# Substitutions in a minibinder against a bacterial histidine kinase

The target is a bacterial histidine kinase, possibly a single domain of it. The site is a face of β-strands with neighbouring loops, and the binder is a helical protein of 85 residues.

Target sequence: MPAEAGIAAQRAGLQSLIDEEESRLEAPGFTGDNLLAEPHRPLTPETMRLLSGLLAELYANIAKHAAPHAWYAVTISFDRRHVIISASDVLKDEAVRHGLGSGLKRYRTVIESMSGTFDITDDSDNWNANITIPLSVTRR

Starting binder: KLRLFLKAFAKNGDDKDADEIVEALKLNFRPRSKTEQRLFETFLIFFRNFIHHHHHHDDDDDDDDVEALLSFYDAFQNKIKRRSQ

Computed backbone of the complex, before any changes:
């Protein structure tokens, strides 16, 4: 069935991207995990591009601001109408108190313009991003 | 076990504190290694954020929430199985 083969290929592509990002983080000593669920339906190419770029930027943020040897986590899941993304890390140094970098600010603008949510919380020493992206309905 | 717990929670647990639910999840899954503990903590991060997100939105279809949670639980279990082998 072509739609299910497309879903499997998309999941594999996202997992490969995540594995590559984690591999790059291992050299400087970061340790983390990911959990990636399977989409319920094939994602549009636009959604796939948005996810790929967002994930790359989240991992770049971890590399810049997370404490070495601390744990980070990235999760991606789907309901029928949304992609749900969480990223969590332990912030290095108390002096690292800044807002979103220009890359994440750009993604927040795009995501909010499509009625998604992009929430950042600092909880003591932790940085958490909680993002939802509405899935485009291309056909009914 | 844990799958059935999540299913029951999604239907009956809208008003519960995320911390209480996380403690209940810990009773239903006992990691046997440091690797399993880290994966379970990653699962709990998703779960806290999923609950928080759905408590802030209008009432969505409870079956949709159950399916999302179970799909994510399946991803977690598959990764546990691979790393335990």
């Amino acid at each position: 069935m072509p739609a299910e083969a497309g879903i499997a290929a998309q999941r594999a592509g996202l997992q490969s991207l995540i594995d590559e990002e984690e591999s790059r983080l291992e050299a400087p000593g970061f340790t983390g995990d990911n959990l990636l669920a399977e989409p319920h339906r094939p994602l549009t190419p636009e959604t796939m591009r948005l996810l790929s770029g967002l994930l790359a930027e989240l991992y770049a943020n971890i590399a810049k601001h997370a404490a070495p040897h601390a744990w980070y986590a990235v999760t991606i899941s789907f309901d029928r109408r949304h992609v749900i993304i969480s990223a969590s890390d332990v912030l290095k140094d108390e002096a690292v108190r800044h807002g979103l970098g220009s890359g994440l600010k750009r993604y927040r603008t795009v995501i909010e313009s499509m009625s998604g949510t992009f929430d950042i919380t600092d909880d003591s020493d932790n940085w958490n991003a909680n993002i939802t992206i509405p899935l485009s309905v291309t056909r009914r | 076990k844990l799958r059935l717990f999540l299913k029951a929670f999604a239907k009956n647990g809208d008003d519960k504190d995320a911390d209480e639910i996380v403690e209940a999840l810990k009773l239903n899954f006992r990691p046997r290694s440091k690797t399993e503990q880290r994966l379970f903590e990653t699962f709990l991060i998703f779960f806290r954020n999923f609950i928080h997100h759905h408590h802030h939105h209008d009432d969505d279809d409870d079956d949709d929430d159950v399916e999302a949670l179970l799909s994510f639980y399946d991803a977690f279990q598959n990764k546990i199985k691979r790393r335990s082998q």

All structures and outcomes here come from prediction, and none is measured in an experiment. Each variant is compared with the parent, the best design up to that point. Target residues are labelled as such, and all others belong to the binder.

## Lysine in place of Arg38, phenylalanine in place of Leu39, tyrosine in place of Phe76

Arg38 lies against target Trp71 and Leu39 against target Asp33, both from helix 3. In helix 4, Phe76 touches target Leu35. The variant ranks worse and has no reliable placement, so contacts cannot identify the cause.

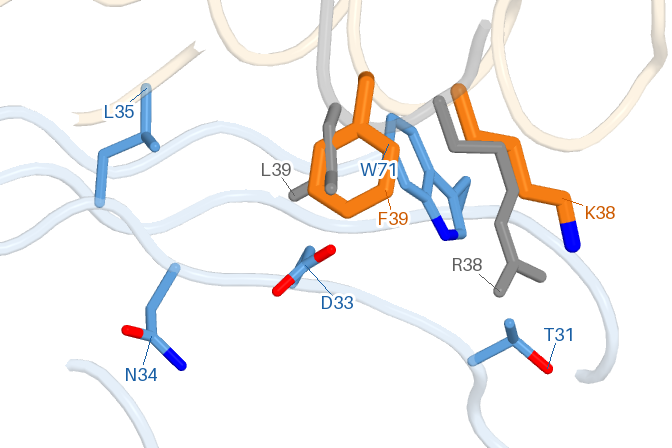
Phenylalanine in place of Leu39 and lysine in place of Arg38, near target Asp33, Leu35 and Trp71, with old side chains gray, new ones orange and target residues blue. Dashes in these pictures mark polar contacts in a single prediction; the text goes by what most predictions agree on, which may be fewer bonds.

## Threonine in place of Ile45, glutamine in place of Asp61 and Ala68, arginine in place of Lys79

Ile45 touches target Ser88, Asp61 grazes target Arg81, and Ala68 meets target Asp79. Lys79 hydrogen-bonds to target Asn34 and touches target Leu35. These substitutions are expected to hurt. The modelled complex is too uncertain to explain why.

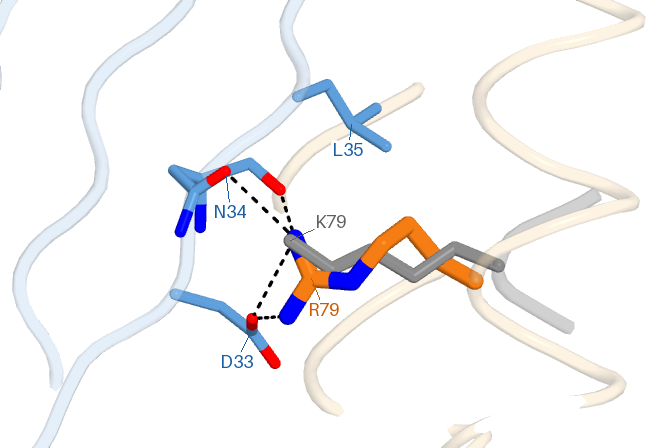
Arginine in place of Lys79, near target Asp33, Asn34 and Leu35.

## Aspartate in place of Glu41, glutamate in place of Asn49, alanine in place of Ser71

Asn49 hydrogen-bonds to target Ser86 and touches target Asn130. Glu41 only brushes target Trp71, as Ser71 does target Ala37 and Glu38. Computed binding goes down, with no dependable pose to interpret.

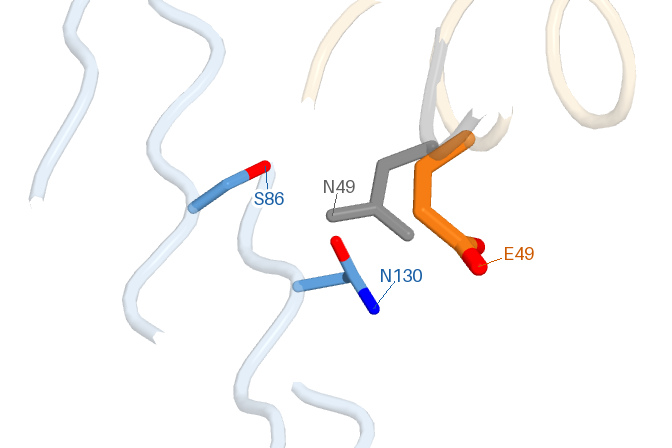
Glutamate in place of Asn49, near target Ser86 and Asn130.

## Proline in place of Lys34, serine in place of Thr35, leucine in place of Glu36

These residues open helix 3 and have no stable target contacts. The variant ranks better and becomes the parent. Ser35 grazes target Asp33, while Leu39 and Phe43 gain contact with target Leu35. Proline suits a helix's first turn, so the benefit may be indirect.

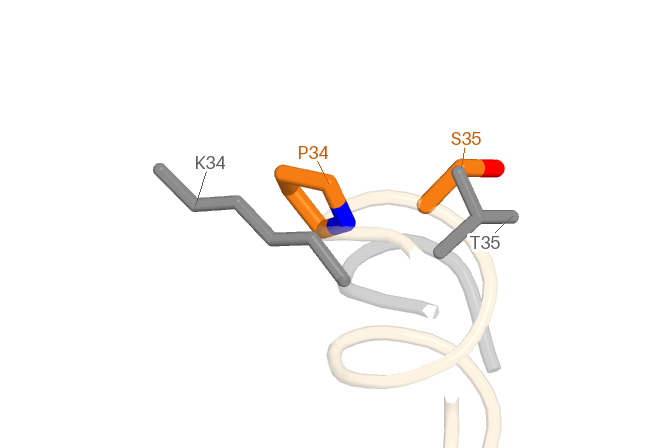
Serine in place of Thr35 and proline in place of Lys34, with no target residue near enough to draw.

## Lysine in place of Arg38, isoleucine in place of Leu39, asparagine in place of Asp64

Arg38 touches target Thr31 and Trp71, Leu39 touches target Leu35, and Asp64 forms a salt bridge with target Arg80. Computed binding goes up, and all three substitutions are kept.

The binder shifts, setting Lys38 against target Trp71, Ala73 and Ser88, and Ile39 against target Asp33, Asn34, Leu35 and Ala73. Ser35 now hydrogen-bonds to target Asp33. Closer seating of helix 3 probably outweighs the salt bridge that Asn64 gives up.

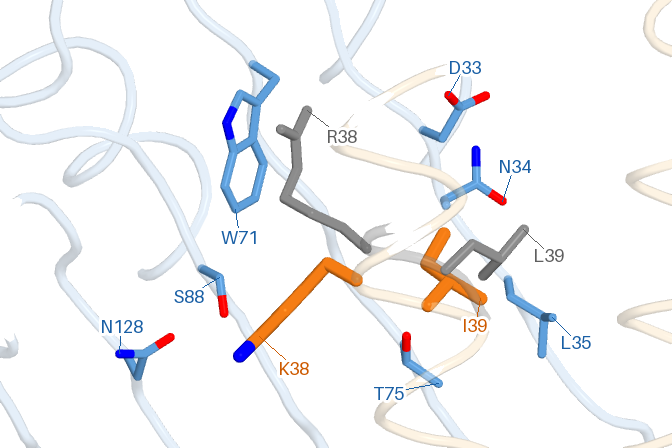
Isoleucine in place of Leu39 and lysine in place of Arg38, near target Leu35 and Trp71, with the old binder overlaid on the new pose.

## Leucine in place of Arg32, glutamine in place of Phe46, lysine in place of Arg83

Phe46, in helix 3, rests on target Phe78, Asp79 and Ile84, while neither arginine holds a contact in this parent. The set is expected to help and carries forward.

Gln46 hydrogen-bonds to target Ser77 and the backbone of target Phe78, and Lys83 pairs with target Asp33. Asp59 and Asp65 gain bonds to target Arg80, though Asp61 loses one. Polar partners may suit this exposed surface.

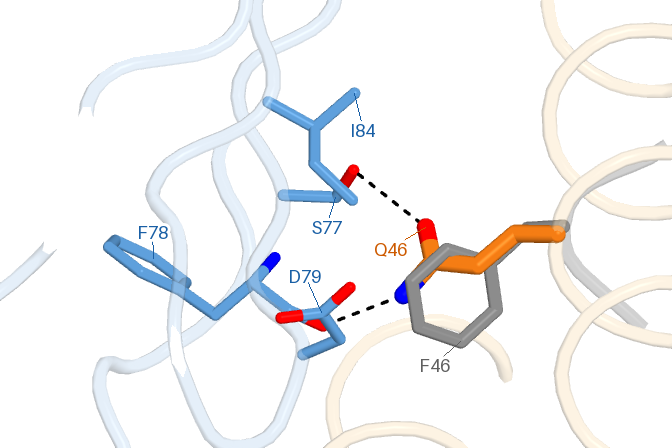
Glutamine in place of Phe46, near target Ser77, Phe78, Asp79 and Ile84.

## Leucine in place of Thr42, histidine in place of Asn64, tryptophan in place of Ala68, isoleucine in place of Phe72

Thr42 touches target Thr75, Asn64 grazes target His40, and Ala68 meets target Asp79. Phe72 covers target Leu35, Thr75 and Ser77. The variant ranks worse.

Ile72 keeps those partners, Trp68 hydrogen-bonds to target Ser77, and His64 to target Arg80. However, the binder moves, and Pro34 and Ser35 leave target Trp71. Added bulk may unseat helix 3.

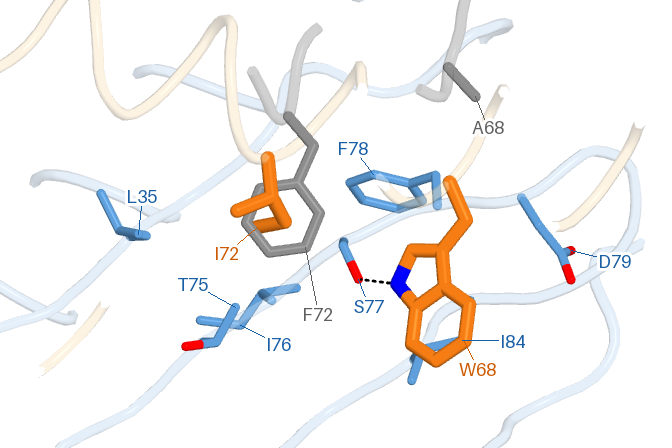
Isoleucine in place of Phe72 and tryptophan in place of Ala68, near target Leu35, Ser77 and Asp79.

## Lysine in place of Val22, alanine in place of Glu67, histidine in place of Lys79

Only Lys79 has a steady contact, a hydrogen bond to the backbone of target Asn34. Computed binding goes down sharply. His79 keeps that bond and adds one to target Asp33, but Asp59 loses target Arg80. A charge at position 22 could disturb the fold, though the contacts leave the cause open.

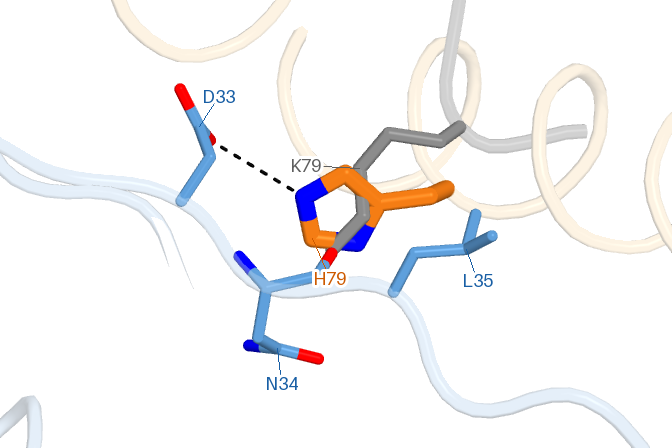
Histidine in place of Lys79, near target Asp33, Asn34 and Leu35.

## Aspartate in place of Ser35, serine in place of Lys38, tryptophan in place of Asp65

Ser35 hydrogen-bonds to target Asp33, Lys38 lies along target Trp71, and Asp65 forms a salt bridge with target Arg80. The variant ranks far worse. The pose changes, Asp35 and Trp65 hold no contacts, and Ser38 hardly reaches target Trp71. Both ends of the interface probably suffer, with Asp35 perhaps repelled by target Asp33.

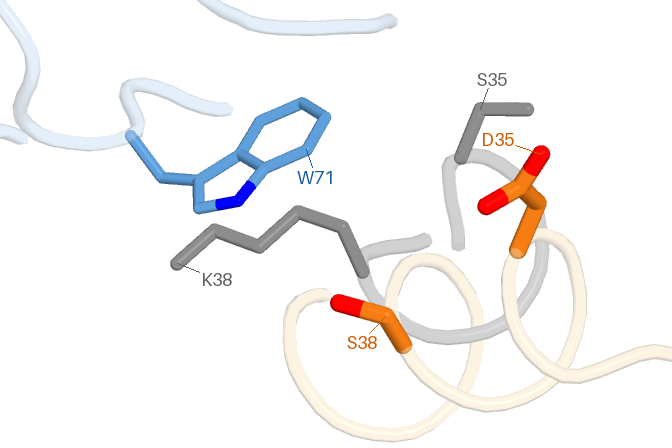
Aspartate in place of Ser35 and serine in place of Lys38, near target Trp71, with the old binder overlaid on the new pose.

## Threonine in place of Ser33, valine in place of Ile39, tyrosine in place of Ser71, isoleucine in place of Phe76

Ser33 grazes target Asp33, and Ser71 hydrogen-bonds to the backbone of target Glu38. Ile39 and Phe76 both touch target Leu35. The substitutions are expected to hurt substantially.

Val39 keeps its partners and Tyr71 adds some, but Ile76 loses target Leu35 and Asp65 loosens from target Arg80. Thinner cover over the target leucine may contribute.

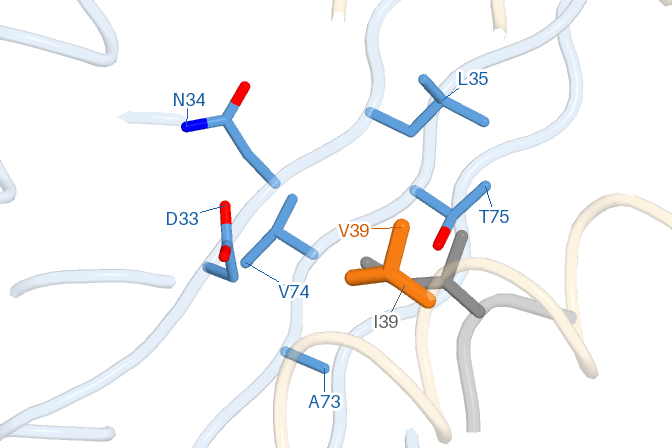
Valine in place of Ile39, near target Asp33, Leu35 and Ala73.

## Leucine in place of Ala10, alanine in place of Asp62, glycine in place of Ala68, histidine in place of Lys79

Ala10 and Asp62 have no stable contacts. Ala68 touches target Asp79, and Lys79 bonds to the backbone of target Asn34. This variant ranks better and replaces the parent.

His79 hydrogen-bonds to target Asp33, while Ala62 and Gly68 only brush target Arg80 and Phe78, respectively. The contacts do not clearly explain the gain. Histidine 79 also appears in a much poorer variant, so its effect cannot be separated from its companions.

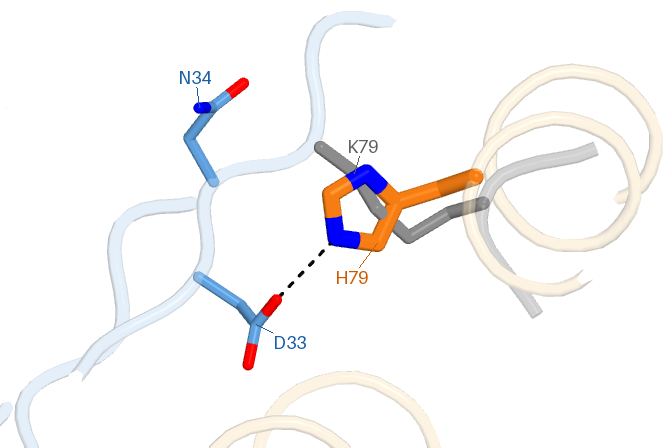
Histidine in place of Lys79, near target Asp33 and Asn34.

## Tyrosine in place of Leu36, serine in place of Ile39 and His79, alanine in place of Asp65

Leu36, Ile39 and His79 surround target Asp33, and Asp65 holds target Arg80. Computed binding goes down steeply. The binder shifts, and Tyr36 and Ala65 make no steady contact. Ser39 bonds to target Asp33 but loses target Leu35 and Ala73. The smaller side chains probably leave the site underfilled.

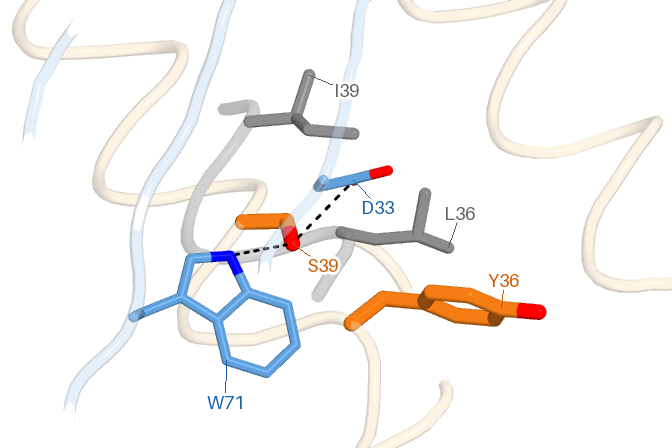
Serine in place of Ile39 and tyrosine in place of Leu36, near target Asp33 and Trp71, with the old binder overlaid on the new pose.

## Arginine in place of Leu36 and Gln46, aspartate in place of Asn64

Leu36 touches target Asp33, Gln46 hydrogen-bonds to target Ser77, and Asn64 meets target His40 and Arg80. The variant ranks worse. Arg36 gains a salt bridge to target Asp33 and Arg46 adds target Phe78 and Ile84, while Asp64 loses target His40. The cost of shielding new charges from water may offset those gains.

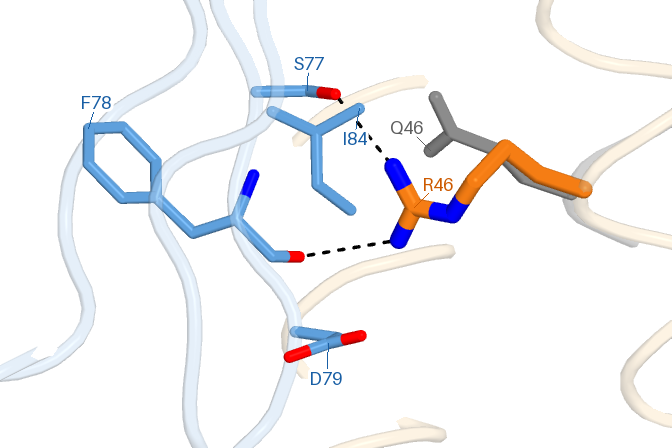
Arginine in place of Gln46, near target Ser77, Phe78 and Ile84.

## Aspartate in place of Leu2, lysine in place of His54, serine in place of Asp65, tryptophan in place of Tyr73

His54, in a loop, and Asp65 both bond to target Arg80, whereas Leu2 and Tyr73 lack steady contacts. The set is expected to hurt. Lys54 lets go and Ser65 only skims target Asp79 and Arg80, so a looser hold on the arginine is the likely cause.

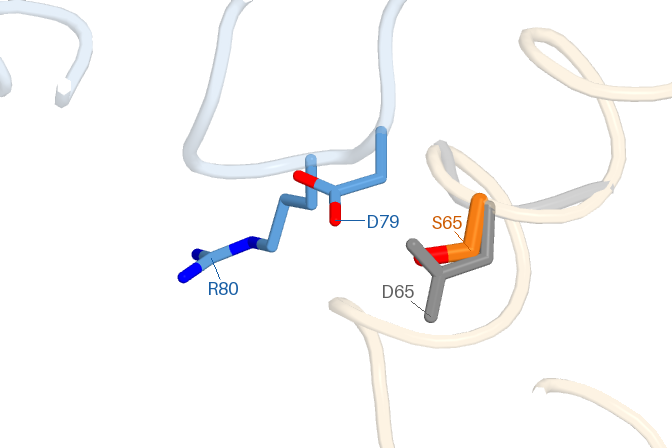
Serine in place of Asp65, near target Asp79 and Arg80.

## Isoleucine in place of Asn64 and Lys83, glutamate in place of Asp65, leucine in place of Phe72

Asn64 and Asp65 engage target Arg80, Phe72 covers target Leu35, Thr75 and Ser77, and Lys83 pairs with target Asp33. The variant ranks much worse.

Ile64 keeps its contacts, but the salt bridges at 65 and 83 disappear, and Leu72 trades target Thr75 for target Ala37. Losing both the aromatic ring and the lysine's charge may be costly.

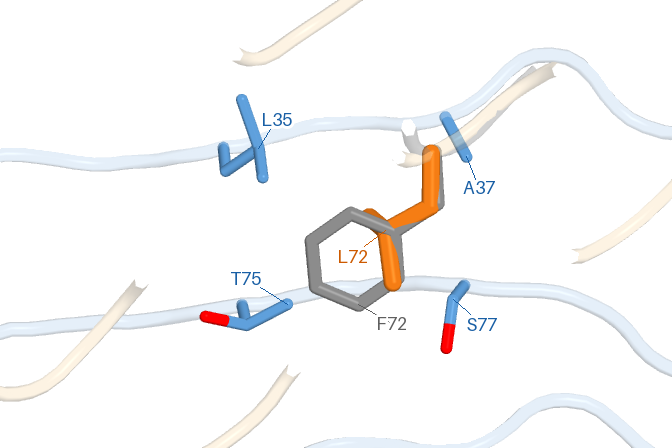
Leucine in place of Phe72, near target Leu35, Ala37, Thr75 and Ser77.

## Proline in place of Thr42, tyrosine in place of His54 and Glu67

Thr42 grazes target Thr75 and Ser86, His54 bonds to target Arg80, and Glu67 brushes target His40. Computed binding goes down greatly. Tyr67 gains target Glu38, Pro39 and His40, and Pro42 rests on target Thr75, but Tyr54 loses its partner. A proline inside helix 3 may also strain it.

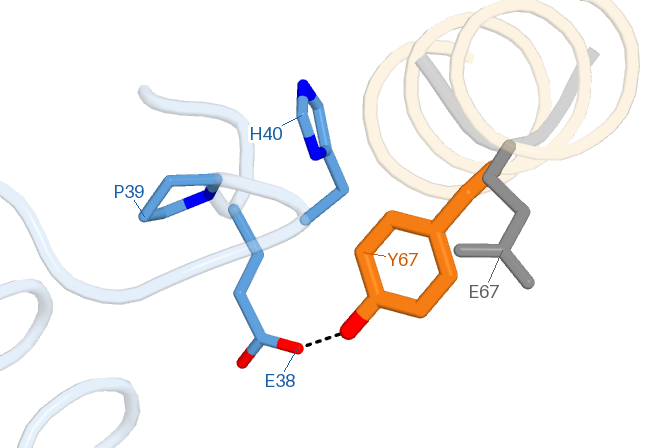
Tyrosine in place of Glu67, near target Glu38, Pro39 and His40.

## Histidine in place of Lys38, valine in place of Ile39, glutamate in place of Gln46, aspartate in place of Phe72

Lys38 and Ile39 share target Ala73, Gln46 bonds to target Ser77, and Phe72 covers target Leu35 and Thr75. The variant ranks far worse and yields no trustworthy pose. A carboxylate at 72 would plausibly be ill suited to the target leucine.

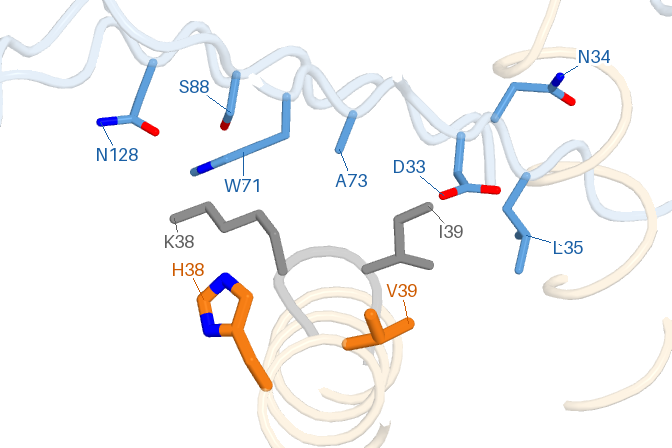
Valine in place of Ile39 and histidine in place of Lys38, near target Leu35, Trp71 and Ala73, with the variant overlaid on the parent's pose.

## Lysine in place of Asp61, methionine in place of Phe76, glutamate in place of Lys83

Asp61 pairs with target Arg81, Lys83 pairs with target Asp33, and Phe76 touches target Leu35. These substitutions are expected to hurt badly. Met76 keeps its contact, but both salt bridges vanish, as does that of Asp65. Glu83 now faces target Asp33, which points to charge repulsion.

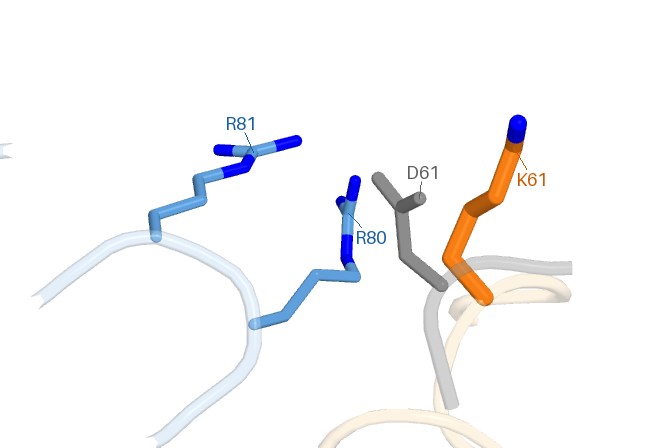
Lysine in place of Asp61, near target Arg80 and Arg81.

## Arginine in place of Lys38, glutamate in place of Asp65, lysine in place of Glu67

Lys38 touches target Trp71, Ala73 and Ser88, Asp65 holds target Arg80, and Glu67 grazes target His40. Computed binding is essentially unchanged, and the parent stays.

Arg38 adds hydrogen bonds to target Ser88 and Asn128, and Lys67 rests on target His40. Glu65 keeps a bond to the backbone of target Arg80 without the salt bridge. These conservative changes at 38 and 65 appear tolerable together.

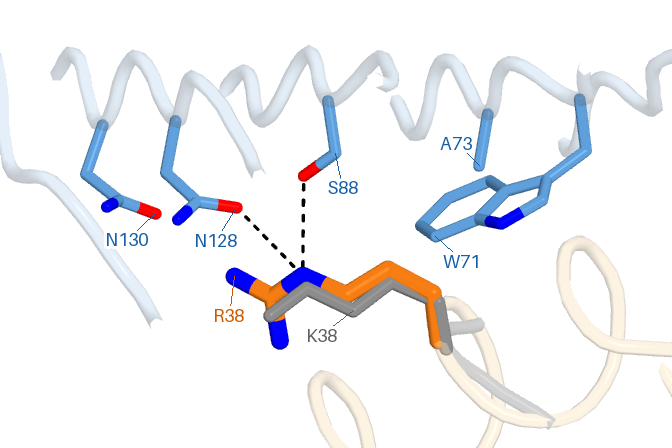
Arginine in place of Lys38, near target Trp71, Ala73, Ser88 and Asn128.

## The resulting design

The best design is the variant that introduces Leu10, Ala62, Gly68 and His79. It also inherits Leu32, Pro34, Ser35, Leu36, Lys38, Ile39, Gln46, Asn64 and Lys83. It ranks far better than the start, and its interface is predicted with confidence.

Final binder: KLRLFLKAFLKNGDDKDADEIVEALKLNFRPLSPSLQKIFETFLIQFRNFIHHHHHHDDDDADNDVEGLLSFYDAFQNHIKRKSQ

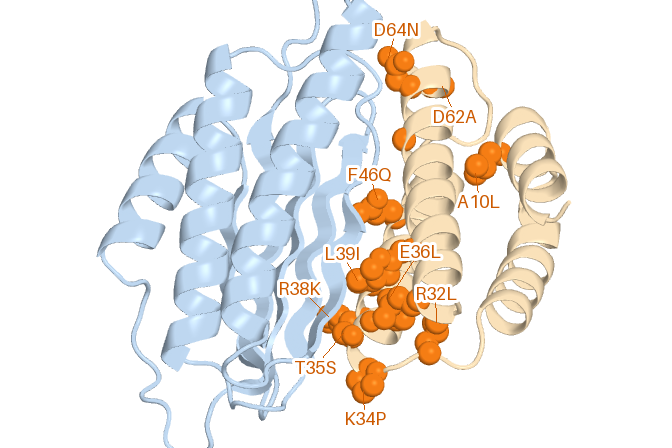
The whole final complex, with the target pale blue, the binder pale orange and side chains that differ from the start as orange spheres.

## What the predictions favor

Because substitutions come in groups, individual preferences remain inferences. The predictions favor nonpolar cover over target Leu35, supplied by Ile39, Phe72, Ala75 and Phe76. Beside target Trp71 they favor Pro34, a small serine at 35 and a long basic side chain at 38. Neutral Gln46 suits target Ser77.

Charge appears to matter at both ends. Target Asp33 takes hydrogen bonds from Ser35 and His79 and a positive charge from Lys83. Target Arg80 and Arg81 are met by acidic residues at 59, 61 and 65, supported by His54 and Asn64.

The predictions argue against reversing these charges, shrinking the side chains at 38, 39, 72 or 76, removing the acid at 65, and placing proline within helix 3 beyond its first turn. Extra contacts from larger side chains do not by themselves raise computed binding.